Interviewer: The target is a tail assembly chaperone from Lactobacillaceae, possibly just one domain of it.

Its sequence is: MLKLDLRNKDGKVEHFQETFVPALKLIEGLKLTPENFPDLDESDWMEKNAEFMASCFEDKSVTKQRILDGVAAWDFNKVFNTFNQQLFGIDPKKVAASESAEKKH

The starting minibinder, 72 residues long, is: SEHRREVIEELKEEVEALLEVARSRNMDPDLIRKLEDLLRELEENPDEPNTAFHGTWKIIHLAIPVVAELAQ

In silico complex, binder last:
């Protein structure tokens, strides 16, 4: 499940969810690497990442521009990191905690 | 800025968590080296504009084989 919280123009937070994301989005996301896009600057990466996030929602109100307007500037990297963990089903800290617990038997 | 450094610290913690697993499982030395290189990049470039964006994507690529090892 993907979750995304976006402030609207009235300052209210709207909550968006996506319960089905095609596996194709994993392939598309894995191509978004510095090696494939060596010339992108910080603003280019913000736009590309927002476009990718929007593309994962069937709700057409979740657009690149809506995300860029609705996420605080200082939160954008954190919001994107959380989004990727949800999309790929990867939480490095939980993986490490589970490994430590298994070693204790 | 302060917010960028907070994101970089979070990314460093995530890389350290992946390294802990990879070392504990004695995984591919090239994977461990790539995780160490990413940790160093995050430590050495906290003020570079693209560090957080690059780190976010690099973590996903490096995390996949680590998670796959634990699924065995």

What is the site like?

Designer: It is mostly helical, with nonpolar target residues such as L30, W45, F80 and F88 and charged ones such as E42, K93 and E99. The binder meets it mainly with helices 1 and 3. All structures and binding effects here are computed, not measured.

Interviewer: Binder F53 lies against target E42, W45, M46, F76 and N77. What's the likely effect of F53W?

Designer: Likely no real change, so the starting design remains the incumbent. Tryptophan reaches N49 and F80 but leaves E42, and binder A52 and T56 lose contacts, so the trade may even out.

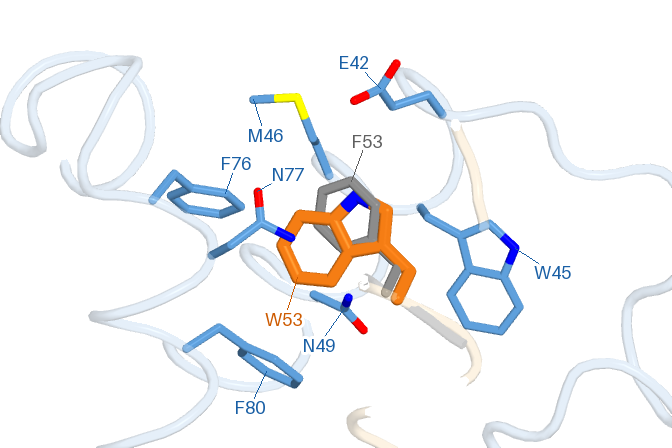
Binder F53W near target W45, M46 and F76, with the old side chain gray, the new one orange and target residues blue. In every panel, a dashed line is a polar contact in that particular model; only those that persist from model to model count as bonds in the text.

Interviewer: Binder I60 touches target N84 and F88. Any binding penalty from I60V?

Designer: None predicted, and no bonus either. Valine keeps both partners and adds I90, so a smaller nonpolar residue seems adequate.

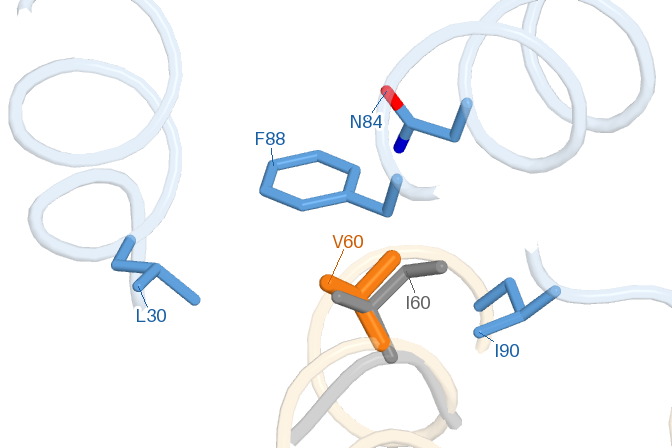
I60V beside target N84, F88 and I90.

Interviewer: Imagine the incumbent with I60M at that same spot, plus L70E, where the leucine touches target V95. How would affinity compare?

Designer: Predicted affinity is comparable. Methionine retains N84 and F88. E70 sits near the like charges of target E99 and E102, perhaps offset by a new salt bridge from binder R25 to E102. Neither change is kept.

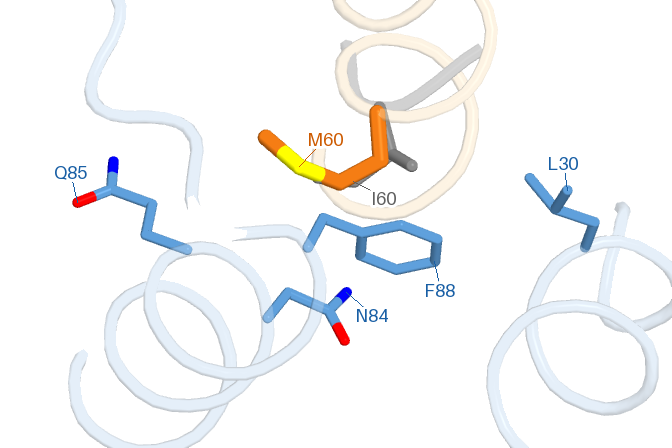
I60M among target L30, N84, Q85 and F88.

Interviewer: Binder S24 hydrogen-bonds to target E99 and K103, and R25 forms a salt bridge with E99. Are S24A and R25H together a help, a hindrance or neither?

Designer: A predicted help, and this becomes the incumbent. Alanine only grazes K103, while histidine hydrogen-bonds to E99. Losing polar links doesn't explain a gain. Alanine's preference for helices might contribute, but neither change can be credited separately.

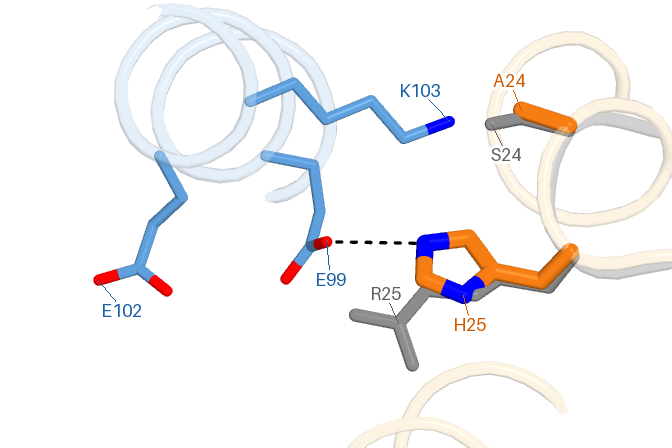
S24A and R25H near target E99, E102 and K103.

Interviewer: Binder W57 nestles among target G29, L32, W45, F52, F80, N84 and F88, and hydrogen-bonds to N49. Is W57E a gain, a loss or neutral?

Designer: A predicted loss. Glutamate keeps L32, W45 and the N49 bond but leaves the phenylalanines. A charge probably sits poorly in this largely nonpolar pocket.

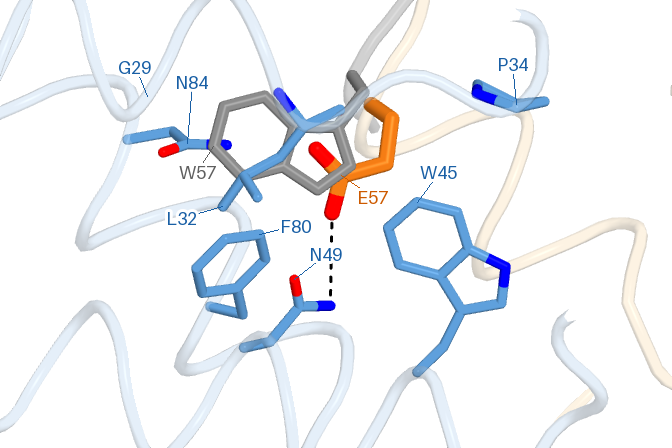
W57E among target L32, W45, N49 and F80.

Interviewer: Back at binder F53, beside target W45, M46 and F76, does F53L weaken or strengthen the grip?

Designer: It weakens the modelled grip. Leucine reaches only E42 and W45, which suggests that spanning this patch takes an aromatic ring.

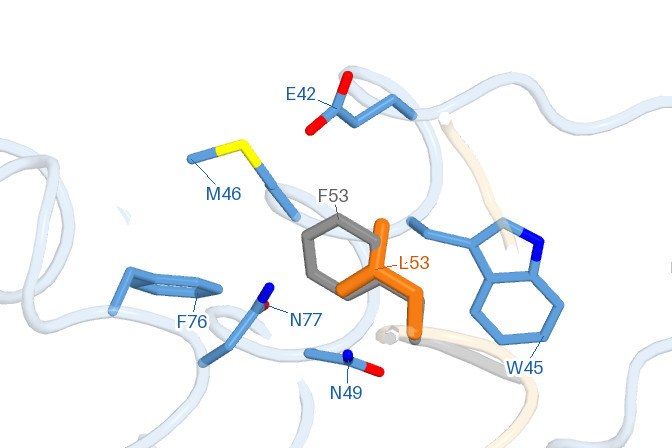
F53L near target E42, W45, M46 and F76.

Interviewer: What's the likely effect of W57F, replacing the tryptophan that occupies the pocket by target F80?

Designer: Likely a loss in binding. Phenylalanine touches only P34 and cannot hydrogen-bond to N49. Being aromatic is apparently not enough to seat a residue here.

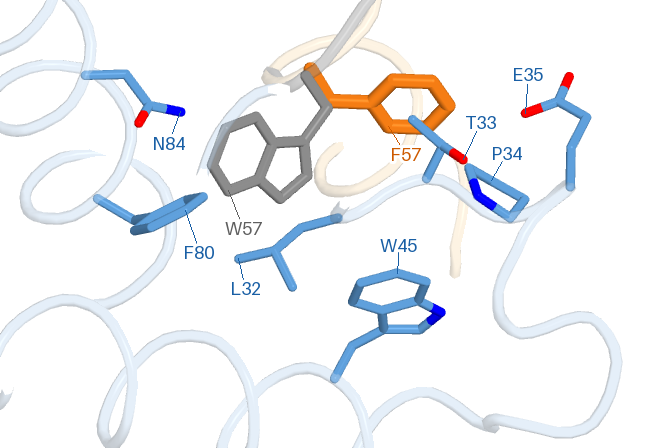
W57F near target L32, P34, W45 and F80.

Interviewer: Binder E13 rests against target K93 and forms a salt bridge with it. Any penalty from E13L?

Designer: Yes, a predicted penalty. Leucine still touches the lysine but cannot pair with its charge, so the salt bridge probably matters.

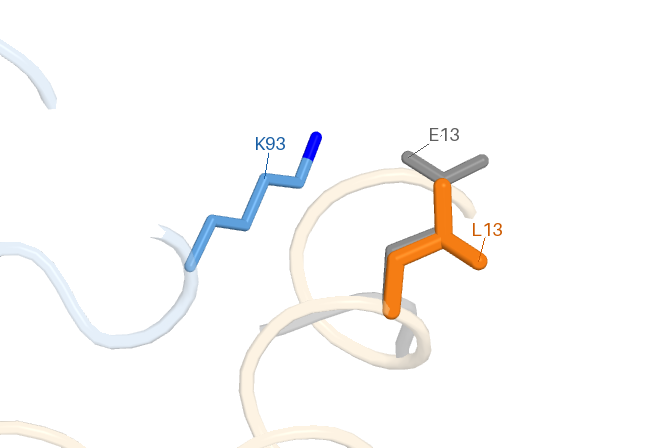
E13L beside target K93.

Interviewer: Suppose the only difference is F53Y, adding a hydroxyl to the ring beside target W45 and F76. How would affinity compare?

Designer: It is predicted to be roughly unchanged. Tyrosine has the same partners, so the ring seems to do the work. F53 stays.

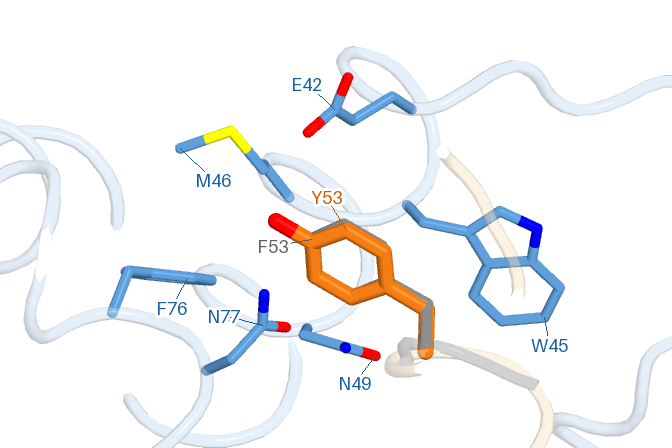
F53Y among target E42, W45, M46, F76 and N77.

Interviewer: Binder E10 forms a salt bridge with target K93, and N50 hydrogen-bonds to the backbone of target L40 and E42. Your verdict on E10F with N50R?

Designer: A predicted hindrance. F10 gives up the bridge to lie against K78 and N81, and R50 finds no lasting partner. Either lost polar link could be responsible.

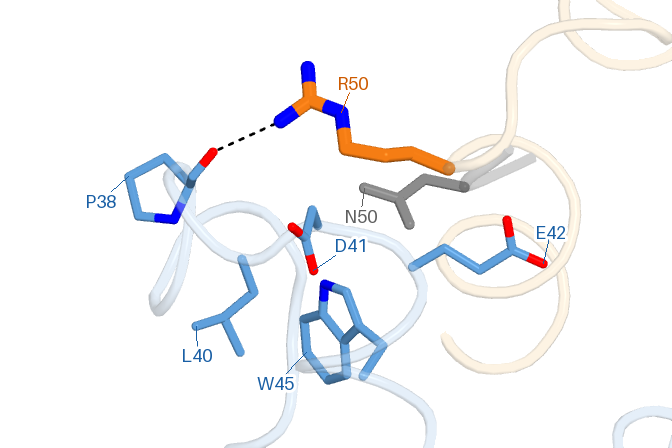
N50R near target L40, D41 and E42.

Interviewer: Binder V7 touches target N77 and K78. Would you label V7F gain, loss or neutral?

Designer: A large predicted gain, making it the incumbent. The ring keeps both partners and extends to N81. It likely covers surface that valine is too small to reach, outweighing lost contacts such as binder E10's bridge to K93.

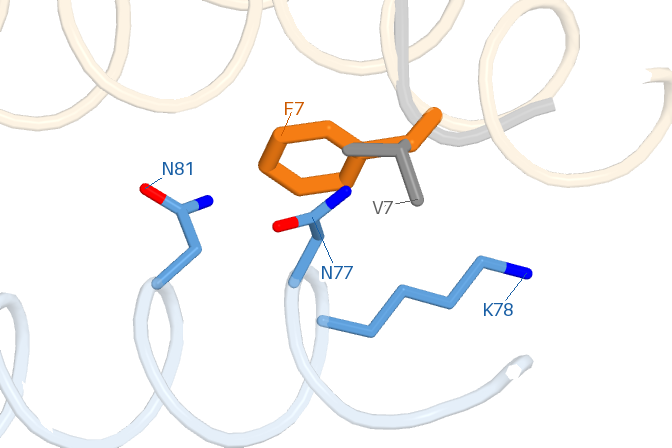
V7F beside target N77, K78 and N81.

Interviewer: Binder E14 hydrogen-bonds to target N81 and Q85 and touches P92 and K93, while W57 occupies its pocket. Do E14Q and W57R together weaken or strengthen the grip?

Designer: They weaken it greatly in the prediction. Q14 keeps only P92. R57 hydrogen-bonds to N49 and the backbone of G29 and L32, but brings a charge into nonpolar surroundings. Both changes may contribute.

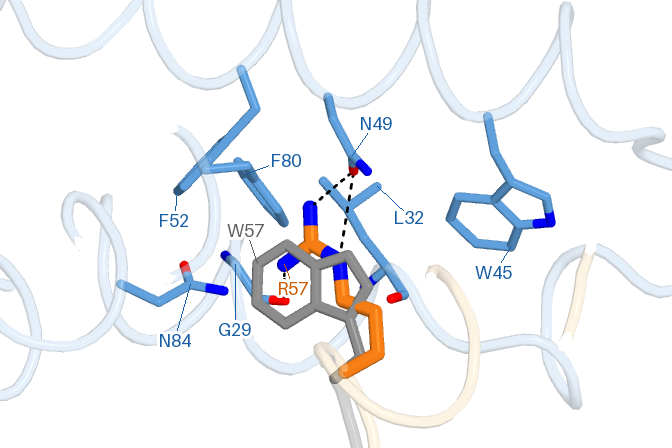
W57R among target G29, L32, N49 and F80.

Interviewer: Binder H61 touches target L30 and T33 and hydrogen-bonds to the L30 backbone. What's the likely effect of H61S?

Designer: Likely a loss. Serine makes no stable contact, presumably because it is too short to reach that backbone.

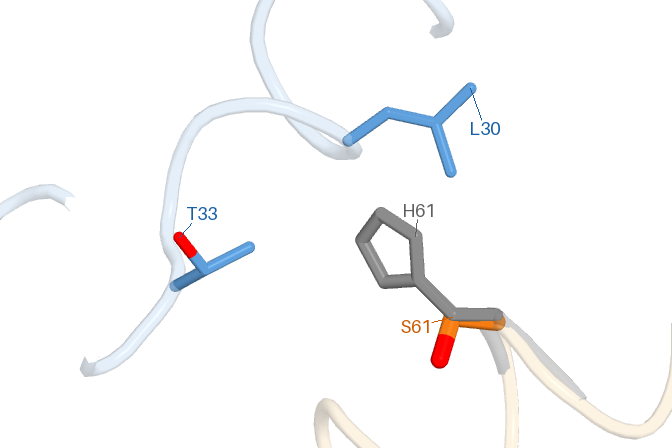
H61S near target L30 and T33.

Interviewer: Binder E10 now only brushes target K78 and K93, while E14 still bonds to N81 and Q85. Any penalty from E10V with E14N?

Designer: Yes, a penalty is predicted. V10 just grazes N81, and N14 retains only P92. The vanished hydrogen bonds are a plausible cause, though this round doesn't isolate them.

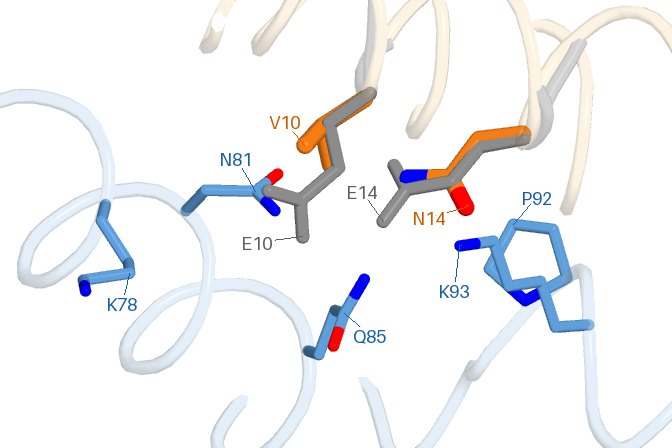
E10V and E14N near target K78, N81, Q85 and P92.

Interviewer: Picture W57N alone, replacing the tryptophan that bonds to target N49 and reaches F80. How would affinity compare?

Designer: Predicted affinity is lower than the incumbent's. Asparagine touches only L32, hydrogen-bonding to its backbone. It may be too short to engage the rest of the site.

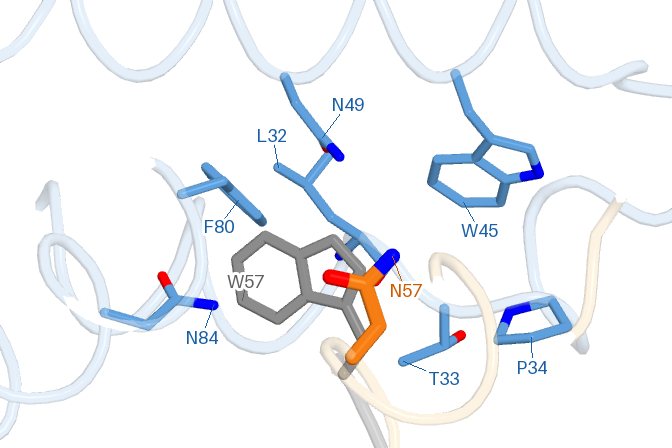
W57N near target L32, W45, N49 and F80.

Interviewer: Binder T56 lies against target F80 and N81. Is T56I a help, a hindrance or neither?

Designer: A predicted help, and it joins the incumbent. The partners are the same, but swapping a hydroxyl for more hydrocarbon probably suits the F80 ring better.

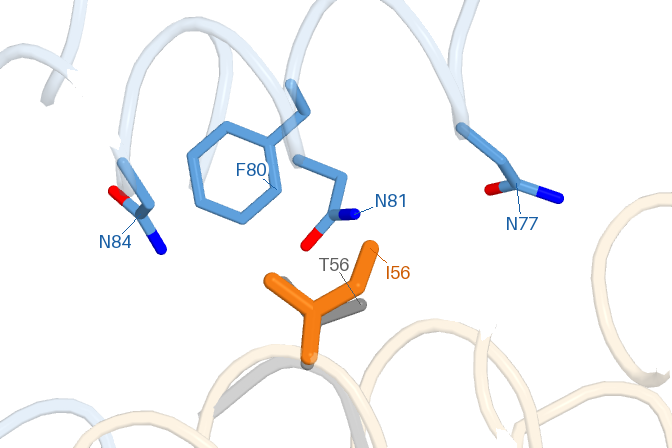
T56I beside target F80 and N81.

Interviewer: How would you label H61F, replacing the histidine that bonds to target L30's backbone and touches T33?

Designer: A predicted loss. Phenylalanine still touches L30 and T33 but cannot make the hydrogen bond. Serine loses that bond too, which suggests bulk alone is insufficient.

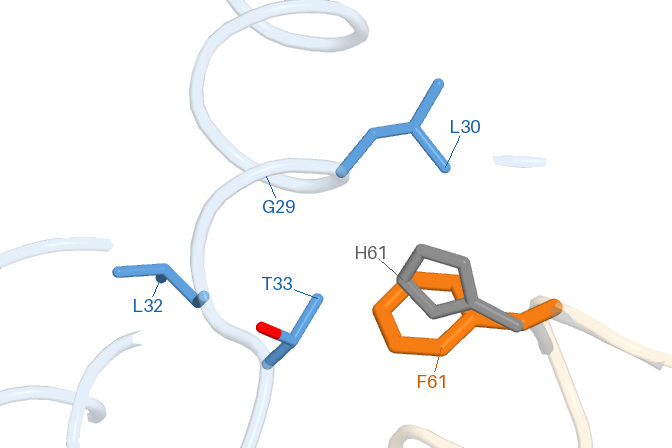
H61F beside target L30 and T33.

Interviewer: Binder H3 touches target W74, and W57 sits among L32, F52, F80 and F88. Do H3Q and W57Q together weaken or strengthen the grip?

Designer: Neither: the predicted grip is essentially unchanged, and the incumbent stands. Q3 still touches W74. Q57 hydrogen-bonds to the G29 backbone and touches L32 and T33, leaving the phenylalanines. The contacts don't explain why this is tolerated. An uncharged side chain longer than asparagine may suffice, or H3Q may compensate.

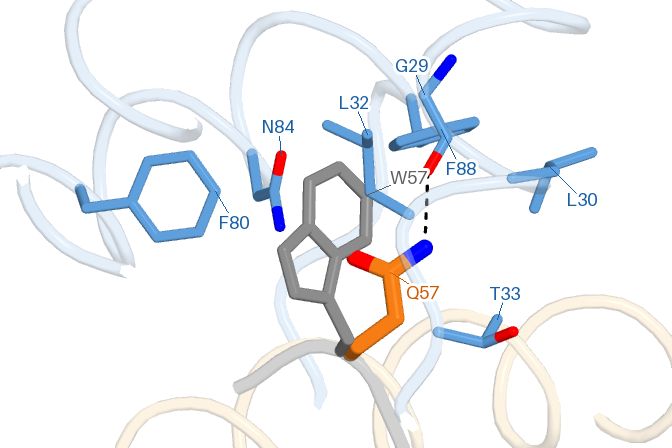
W57Q near target G29, L32, T33 and F80.

Interviewer: Which design is best overall?

Designer: The one carrying V7F, S24A, R25H and T56I. It is predicted to bind far better than the start, with a confidently modelled interface.

Its sequence is: SEHRREFIEELKEEVEALLEVARAHNMDPDLIRKLEDLLRELEENPDEPNTAFHGIWKIIHLAIPVVAELAQ

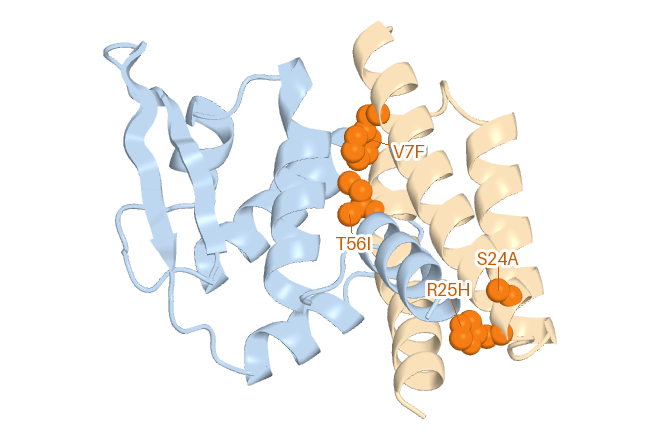
The final complex, with the target pale blue, the binder pale orange and side chains that differ from the start as orange spheres.

Interviewer: So what does this target want from a binder?

Designer: On binder helix 1, the predictions favor phenylalanine at 7, over target N77, K78 and N81, and glutamate at 13, paired with target K93. A24 and H25 are favored as a pair.

On helix 3, they favor an aromatic at 53 against target W45, M46 and F76, isoleucine at 56 against F80, and histidine at 61 bonding to the L30 backbone. Position 60 tolerates modest nonpolar variation. Tryptophan is the best-supported choice at 57, although glutamine holds level alongside H3Q. Binder E14 and N50 look worth keeping for their hydrogen bonds, though each is only ever replaced alongside another change.

The predictions argue against leucine at 13 or 53, serine or phenylalanine at 61, and phenylalanine, asparagine or a charged side chain at 57.